# Substitutions in an antibody Fv against a helix-turn-helix transcriptional regulator

The target was a helix-turn-helix transcriptional regulator from Gammaproteobacteria, possibly a single domain of the protein.

Target sequence: MVHISFSRNFKSANGISFNTWLINARLNQSLELLESTNLAVTEVSEKAGFSSEQIYRKHFVQKYGIAPKAWKKMFKSKSTR

Starting Fv, with heavy (HC) and light (LC) chains each numbered sequentially: VH: QVQLVQSGAEVKKPGSSVKVSCKASGGTFSDYSISWVRQAPGQGLEWMGGIFLEYDVTNYAQKFQGRVTITADESTSTAYMELSSLRSEDTAVYYCARAFESGPLWAFDYWGRGTLVTVSS VL: DIQMTQSPSTLSASVGDRVTITCRASEGIIFFLAWYQQKPGKAPKLLIYKASFLESGVPSRFSGSRSGTEFTLTISSLQPDDFATYYCQQNLVVPLTFGGGTKVEIK

The predicted pose of the binder on its target:
Amino acid sequence: MVHISFSRNFKSANGISFNTWLINARLNQSLELLESTNLAVTEVSEKAGFSSEQIYRKHFVQKYGIAPKAWKKMFKSKSTR
Amino acid sequence: QVQLVQSGAEVKKPGSSVKVSCKASGGTFSDYSISWVRQAPGQGLEWMGGIFLEYDVTNYAQKFQGRVTITADESTSTAYMELSSLRSEDTAVYYCARAFESGPLWAFDYWGRGTLVTVSS
Amino acid sequence: DIQMTQSPSTLSASVGDRVTITCRASEGIIFFLAWYQQKPGKAPKLLIYKASFLESGVPSRFSGSRSGTEFTLTISSLQPDDFATYYCQQNLVVPLTFGGGTKVEIK
């Protein structure tokens, strides 16, 4: 449980809330998993630390503009010119 | 050979709307995304939004929220960008650009020549 | 939004000079960085994608590199055709964002 003064201090020092920072860290980990493994999106979400695939998908789409399944398909099948 | 042909220059009054077209030829239209990037006179590049045809995804920059609509007509291989509630600061060259398929998302390997939109009273 | 801080804004150089342009992302973007060249009255042209890969047809005097969130475009020996404005672009996080540009002018 994050203390109120910790949350204010974190945002002041880092320019974003701790919760946002944590979500971003989990999303970044999920990109590595999508690139380096053949794990299903459900497994990627769990290993990246999200409580559900639904929450993972929401945040992923908000940040990267495309669903994780589509990212995985695009990155792996269209990586050459 | 991939080519993006944009509609011609437009002169608009404040408060009106403009719709710019971008016709793609060469390659398969549904295999890539089309983005819209604008450039005000003497200024830098600004991404407005894009449409990923294969994935049926449309994204907008927050700055243009509620004012920009990006669509595509697959049968004519044409993308459209409509910007409403025009202001003088919307005077710019509007480019369409294709996302680079073999690289990371949103790298633009082909660009239209641009469409000048002038907003004046 | 990810801010792309590009420097310098203007650079004066002579033919044959080594030119270095930098771009810093306000957040981690891994290798999702592209470089474009733009000449007056023309659309931008892709030079570098994935921070360091040359687009087809781009001369080998152009190179890109990454150190953390700092990205560099280098022209090893400037040619007359290289006087232009250069833009970096991050292409990981929506909205996609460009640096402010670097105009390379003849000294």
């Amino acid at each position: 449980m994050v203390h109120i003064s910790f949350s204010r201090n974190f945002k002041s020092a880092n320019g974003i809330s701790f919760n946002t920072w944590l979500i971003n860290a989990r999303l970044n980990q999920s990109l590595e998993l999508l690139e380096s493994t053949n794990l299903a999106v459900t497994e990627v979400s769990e290993k990246a630390g999200f409580s559900s695939e639904q929450i993972y998908r929401k945040h992923f789409v908000q940040k990267y503009g495309i669903a994780p399944k589509a990212w995985k398909k695009m990155f792996k099948s269209k990586s050459t010119r | 050979q991939v080519q993006l042909v944009q509609s011609g220059a437009e002169v608009k009054k404040p408060g009106s709307s403009v719709k710019v077209s971008c016709k793609a030829s060469g390659g398969t239209f549904s295999d890539y995304s089309i983005s819209w990037v604008r450039q005000a006179p003497g200024q830098g590049l600004e991404w407005m939004g894009g449409i990923f045809l294969e994935y049926d995804v449309t994204n907008y920059a927050q700055k243009f929220q509620g004012r920009v609509t990006i669509t595509a007509d697959e049968s004519t291989s044409t993308a459209y960008m409509e910007l409403s509630s025009l202001r003088s600061e919307d005077t710019a060259v509007y480019y369409c650009a294709r996302a680079f398929e073999s690289g990371p998302l949103w790298a633009f390997d082909y660009w239209g020549r641009g469409t000048l939109v002038t907003v004046s009273s | 939004d990810i801010q792309m801080t590009q420097s310098p804004s203007t650079l004066s150089a002579s033919v044959g000079d080594r030119v270095t342009i930098t771009c810093r992302a306000s957040e981690g973007i891994i290798f999702f960085l592209a470089w474009y060249q733009q000449k007056p009255g023309k659309a931008p042209k892709l030079l570098i994608y994935k921070a360091s890969f040359l687009e087809s047809g781009v001369p080998s005097r152009f190179s890109g590199s990454r150190s953390g969130t700092e990205f560099t475009l280098t022209i090893s020996s400037l040619q007359p055709d290289d006087f232009a404005t250069y833009y970096c672009q991050q292409n990981l996080v929506v909205p996609l964002t460009f640096g402010g540009g670097t105009k390379v002018e003849i000294k």

All structures and statements about binding here came from computation, and none from experiment.

Mutant 1. Changing HC asparagine 59 to threonine was predicted to impair binding. Asn59, in CDR-H2, had packed against the target's Gly65 and hydrogen-bonded to its backbone. The mutant could not be placed reliably on the target, so its contacts were unknown. Threonine is also polar, but its hydroxyl sits closer to the main chain and may have fallen short of the glycine. The starting design remained the running best.

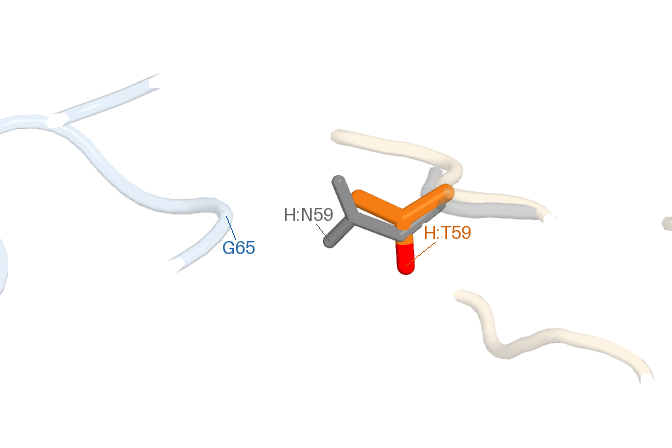
HC asparagine 59 to threonine near target Gly65, overlaid on the earlier pose, with the old side chain gray, the new one orange and target residues blue. Here and below, any dashes link polar atoms that lie close in one sampled model; the discussion ignores those that don't recur across predictions.

Mutant 2. With LC valine 93 changed to tyrosine, the modelled interaction got weaker. This CDR-L3 valine had rested against Lys63 and Tyr64 of the target, and no dependable pose emerged for its replacement. A compact side chain suits a close approach to a helix, and the ring may have needed more room than was available. Valine stayed.

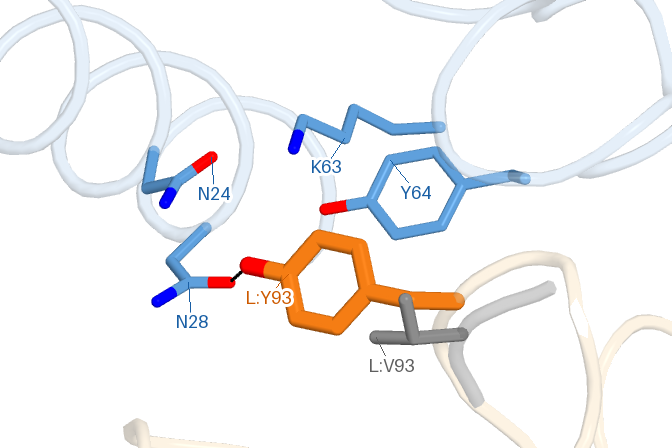
LC valine 93 to tyrosine, with target Asn24, Asn28, Lys63 and Tyr64.

Mutant 3. The substitution of HC tryptophan 106 to phenylalanine left predicted binding about the same. Both rings at this CDR-H3 position only grazed the target's Tyr64, so the larger indole apparently offered little extra. The running best kept its tryptophan.

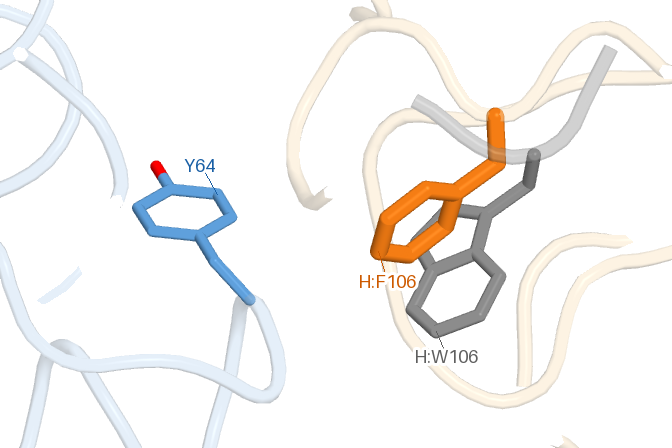
HC tryptophan 106 to phenylalanine beside target Tyr64.

Mutant 4. Changing HC phenylalanine 52 to isoleucine was predicted to improve binding. The CDR-H2 phenylalanine had packed on the target's Ile66 and Met74, whereas isoleucine held only Ile66, and elsewhere HC Phe100 lost its packing on target Arg81. These losses did not explain the gain. Possibly the smaller side chain, still hydrophobic, let the loop sit more comfortably on this nonpolar patch. The mutant became the running best.

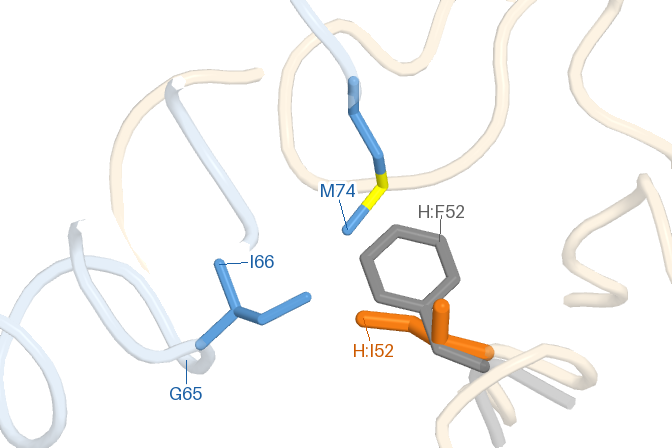
HC phenylalanine 52 to isoleucine, with target Gly65, Ile66 and Met74.

Mutant 5. HC phenylalanine 100 to leucine made no appreciable difference to the modelled interaction. In the running best, this CDR-H3 residue no longer had a stable contact with the target, and leucine merely brushed Arg81, the target's last residue. Chain ends are often mobile, which could make them poor footholds. The substitution was not kept.

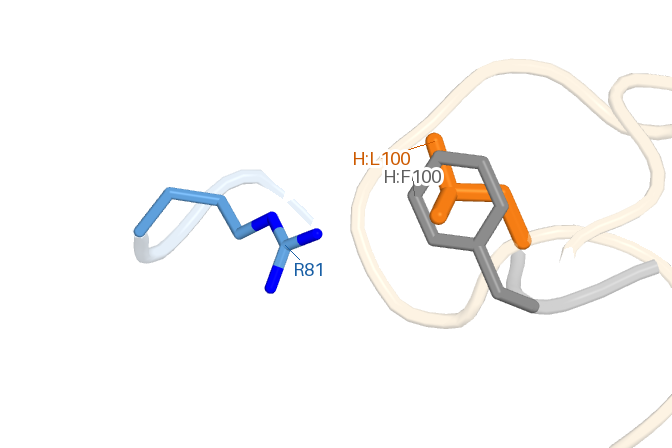
HC phenylalanine 100 to leucine near target Arg81.

Mutant 6. Predicted binding also held level when HC leucine 105 was changed to threonine. By now this CDR-H3 leucine was only skimming the target's Trp71, and the shorter, more polar threonine made no persistent contact. In CDR-L1, LC Phe31 also lost its packing on target Glu35. Neither contact seemed to have contributed much, and the running best was unchanged.

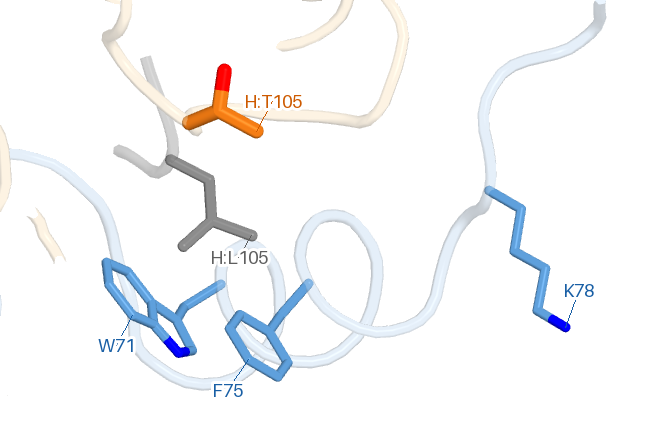
HC leucine 105 to threonine, with target Trp71, Phe75 and Lys78.

Mutant 7. On changing HC tyrosine 55 to threonine, the modelled interaction got much weaker. The CDR-H2 tyrosine had lain across the target's Ile66, Ala70 and Met74, a hydrophobic surface where a loop meets a helix. The mutant gave no trustworthy pose. Threonine retains a hydroxyl but has nothing like the area of the ring, so lost nonpolar packing was the likely cause. Tyrosine was retained.

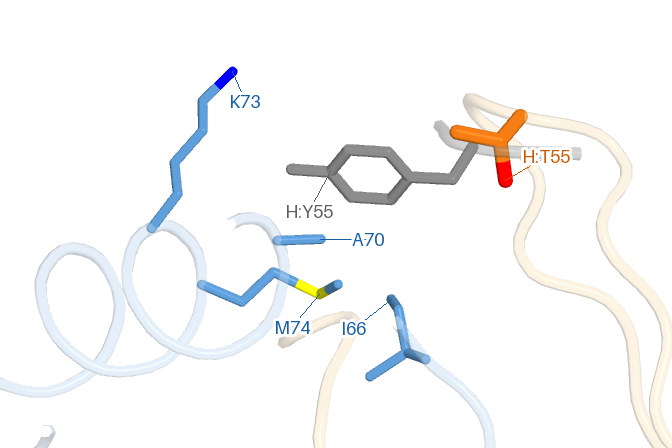
HC tyrosine 55 to threonine, overlaid on the earlier pose, with target Ile66, Ala70, Lys73 and Met74.

Mutant 8. The substitution of HC proline 104 to asparagine was essentially neutral for predicted binding. The CDR-H3 proline had packed on the target's Trp71, while asparagine found no lasting partner, and LC Phe31 again came away from target Glu35. Proline often sits well against aromatic rings, but here that pairing appeared dispensable. The mutant was set aside.

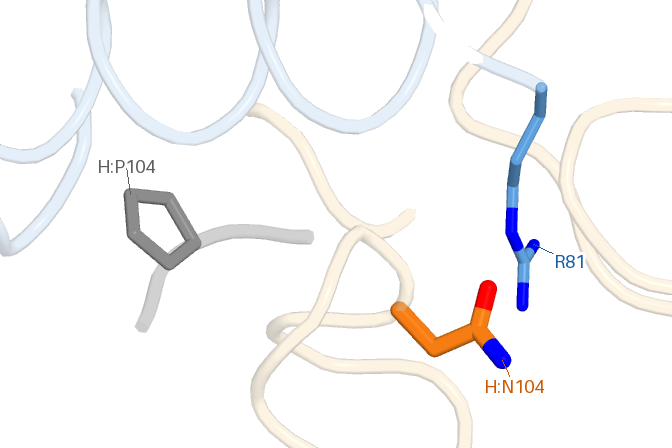
HC proline 104 to asparagine, with the earlier binder overlaid on the new pose and target Arg81 drawn.

Mutant 9. Combining HC leucine 105 to methionine with LC leucine 92 to phenylalanine was predicted to impair binding severely. HC Leu105 had made only glancing contact with target Trp71, whereas LC Leu92, in CDR-L3, had packed on target Leu31 and Tyr64. The new contacts were unknown because the pose was uncertain. A rigid ring crowding the more engaged LC site was a plausible cause, but the substitutions were not tested separately. Neither was carried forward.

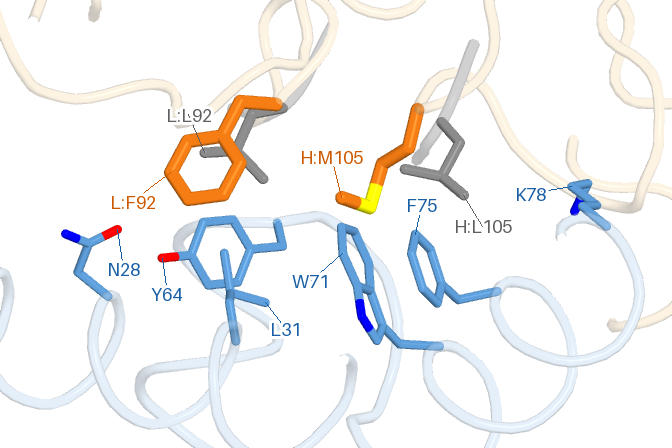
HC leucine 105 to methionine and LC leucine 92 to phenylalanine, overlaid on the earlier pose, with target Asn28, Leu31, Tyr64, Trp71, Phe75 and Lys78.

Mutant 10. The modelled interaction got weaker with HC tyrosine 55 changed to glutamine. As with threonine, no reliable pose was found, although the predicted loss was smaller. Glutamine reaches farther, but its flexible chain and polar amide would be a poor cover for the target's Ile66, Ala70 and Met74. Both results pointed to a need for a broad, largely nonpolar face, and tyrosine stayed.

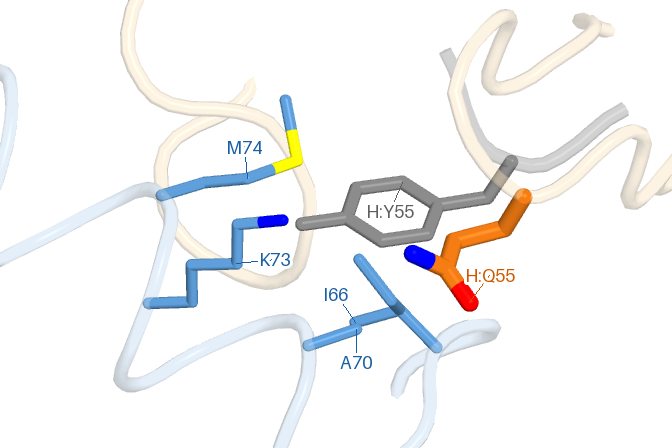
HC tyrosine 55 to glutamine, with target Ile66, Ala70, Lys73 and Met74.

Mutant 11. Changing LC valine 94 to aspartate was predicted to impair binding sharply. This CDR-L3 residue had formed a main-chain hydrogen bond with the backbone of target Lys63, and the mutant could not be positioned with any certainty. Aspartate has the same backbone groups, so the old contact did not directly explain the loss. The charge may have been costly to bury, or may have shifted the loop out of register. The running best kept valine.

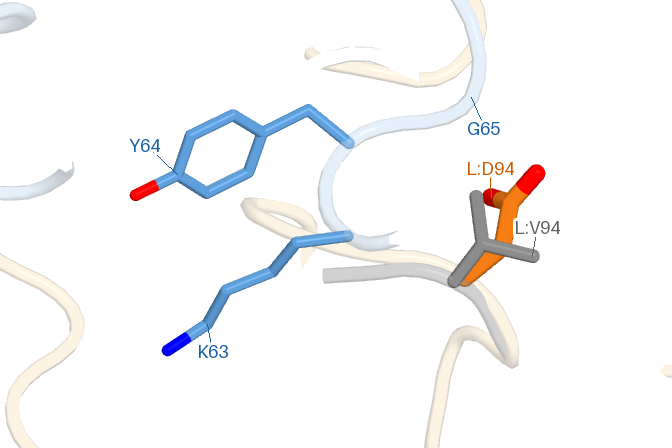
LC valine 94 to aspartate, overlaid on the earlier pose, with target Lys63, Tyr64 and Gly65.

Mutant 12. HC proline 104 to isoleucine left the modelled interaction much as it was. The proline's packing on target Trp71 disappeared, and isoleucine made no consistent contact in its place. With polar and hydrophobic replacements both tolerated, this position seemed to matter little. Proline remained.

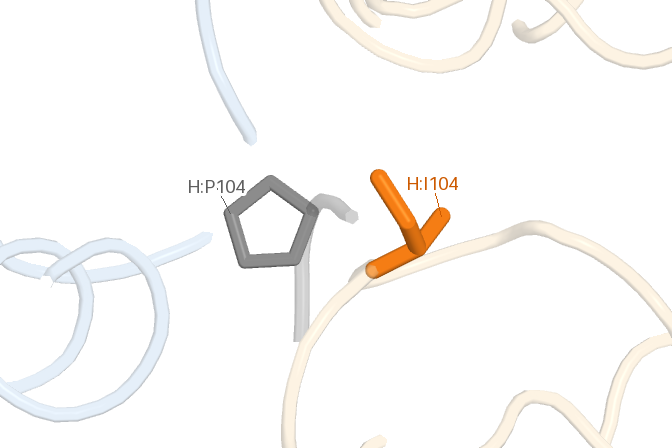
HC proline 104 to isoleucine, with the earlier binder overlaid on the new pose and no target residue near enough to draw.

Mutant 13. When HC leucine 105 to tyrosine was paired with LC isoleucine 30 to arginine, the modelled interaction got much stronger. In CDR-L1, Arg30 preserved the isoleucine's packing on target Leu31 and added a salt bridge to target Glu35. Arginine suits such a site, since its aliphatic stem can lie on a leucine while its charged tip reaches a carboxylate one helical turn away. HC Tyr105 packed on target Phe75, where leucine had only grazed Trp71. Elsewhere, HC Pro104 gained packing on Phe75 and HC Phe100 returned to target Arg81, while LC Phe31 lost Glu35 and Phe75. The credit could not be divided between the substitutions, and both entered the running best.

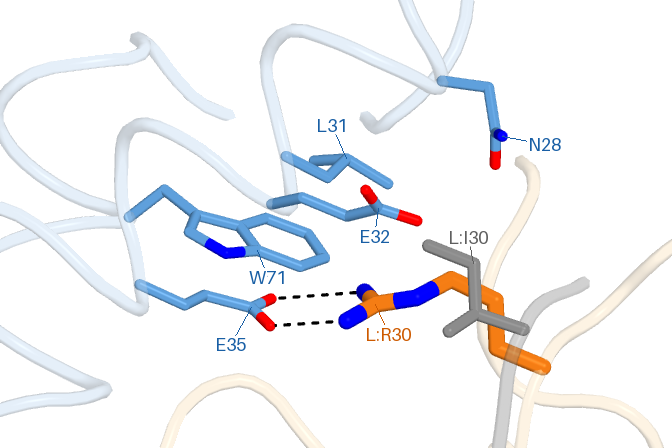
LC isoleucine 30 to arginine, with target Asn28, Leu31, Glu32, Glu35 and Trp71.

Mutant 14. The substitution of LC phenylalanine 31 to tyrosine was predicted to improve binding. The phenylalanine had been left without a stable partner, but tyrosine packed on target Glu35 and hydrogen-bonded to it. The added hydroxyl probably let the ring engage a carboxylate that LC Arg30 already held. HC Pro104 lost its packing on target Phe75, and a like-charge approach between HC Arg98 and target Arg81 disappeared, which may also have helped. This became the running best.

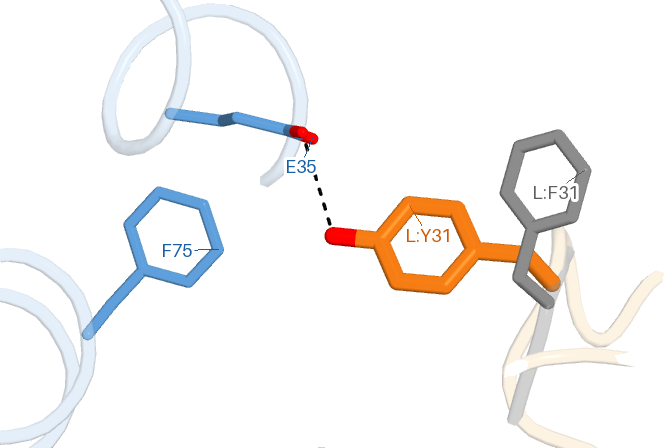
LC phenylalanine 31 to tyrosine, with target Glu35 and Phe75.

Mutant 15. Changing LC arginine 30 to glycine together with LC valine 93 to leucine made the modelled interaction much weaker. No credible pose was obtained. Glycine has no side chain to pack on target Leu31 or pair with Glu35, and leucine may have fitted less well than valine against target Lys63 and Tyr64, as was suspected for tyrosine. Either or both could have been responsible, and neither was kept.

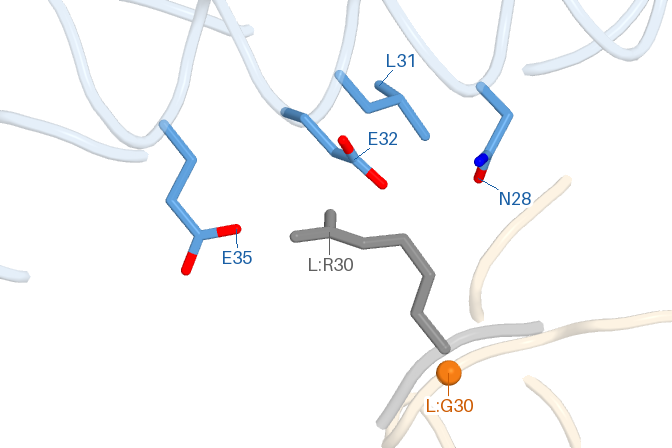
LC arginine 30 to glycine, overlaid on the earlier pose, with target Asn28, Leu31, Glu32 and Glu35.

The best design overall was mutant 14, carrying HC Ile52, HC Tyr105, LC Arg30 and LC Tyr31. It was predicted to bind far better than the starting Fv, with moderate confidence in the modelled interface.

Final sequence: VH: QVQLVQSGAEVKKPGSSVKVSCKASGGTFSDYSISWVRQAPGQGLEWMGGIILEYDVTNYAQKFQGRVTITADESTSTAYMELSSLRSEDTAVYYCARAFESGPYWAFDYWGRGTLVTVSS VL: DIQMTQSPSTLSASVGDRVTITCRASEGIRYFLAWYQQKPGKAPKLLIYKASFLESGVPSRFSGSRSGTEFTLTISSLQPDDFATYYCQQNLVVPLTFGGGTKVEIK

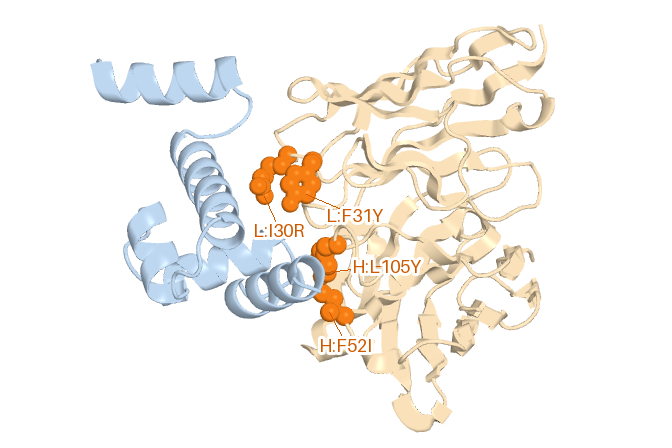
The final complex, with the target pale blue, the binder pale orange and the side chains that differ from the start as orange spheres.

Taken together, the predictions favored an interface carried by CDR-H2, CDR-L1 and CDR-L3. The target's Ile66, Ala70 and Met74 called for a broad ring at HC Tyr55, beside a smaller hydrophobe at HC Ile52, which reached both Ile66 and Met74 in the final model. Target Gly65 suited the amide of HC Asn59. Target Leu31 and Glu35 were well matched by a long, positive side chain at LC Arg30 and an aromatic hydrogen-bond donor at LC Tyr31. Around target Lys63, Tyr64 and Trp71, the models favored the modest aliphatic side chains of LC Leu92, Val93 and Val94, with LC Phe32 against Trp71. Salt bridges from HC Glu54 to target Lys73 and from LC Glu27 to target Lys63 persisted, though neither was tested.

CDR-H3 offered less: single substitutions at HC 100, 104, 105 and 106 changed little, and even Tyr105 was not among the final model's main contacts. The predictions argued against shortening HC Asn59, replacing the HC Tyr55 ring with a smaller polar group, putting a negative charge at LC 94 or a large ring at LC 93. Less certainly, since these were seen only in double mutants, they also argued against enlarging LC Leu92 or removing the LC Arg30 side chain.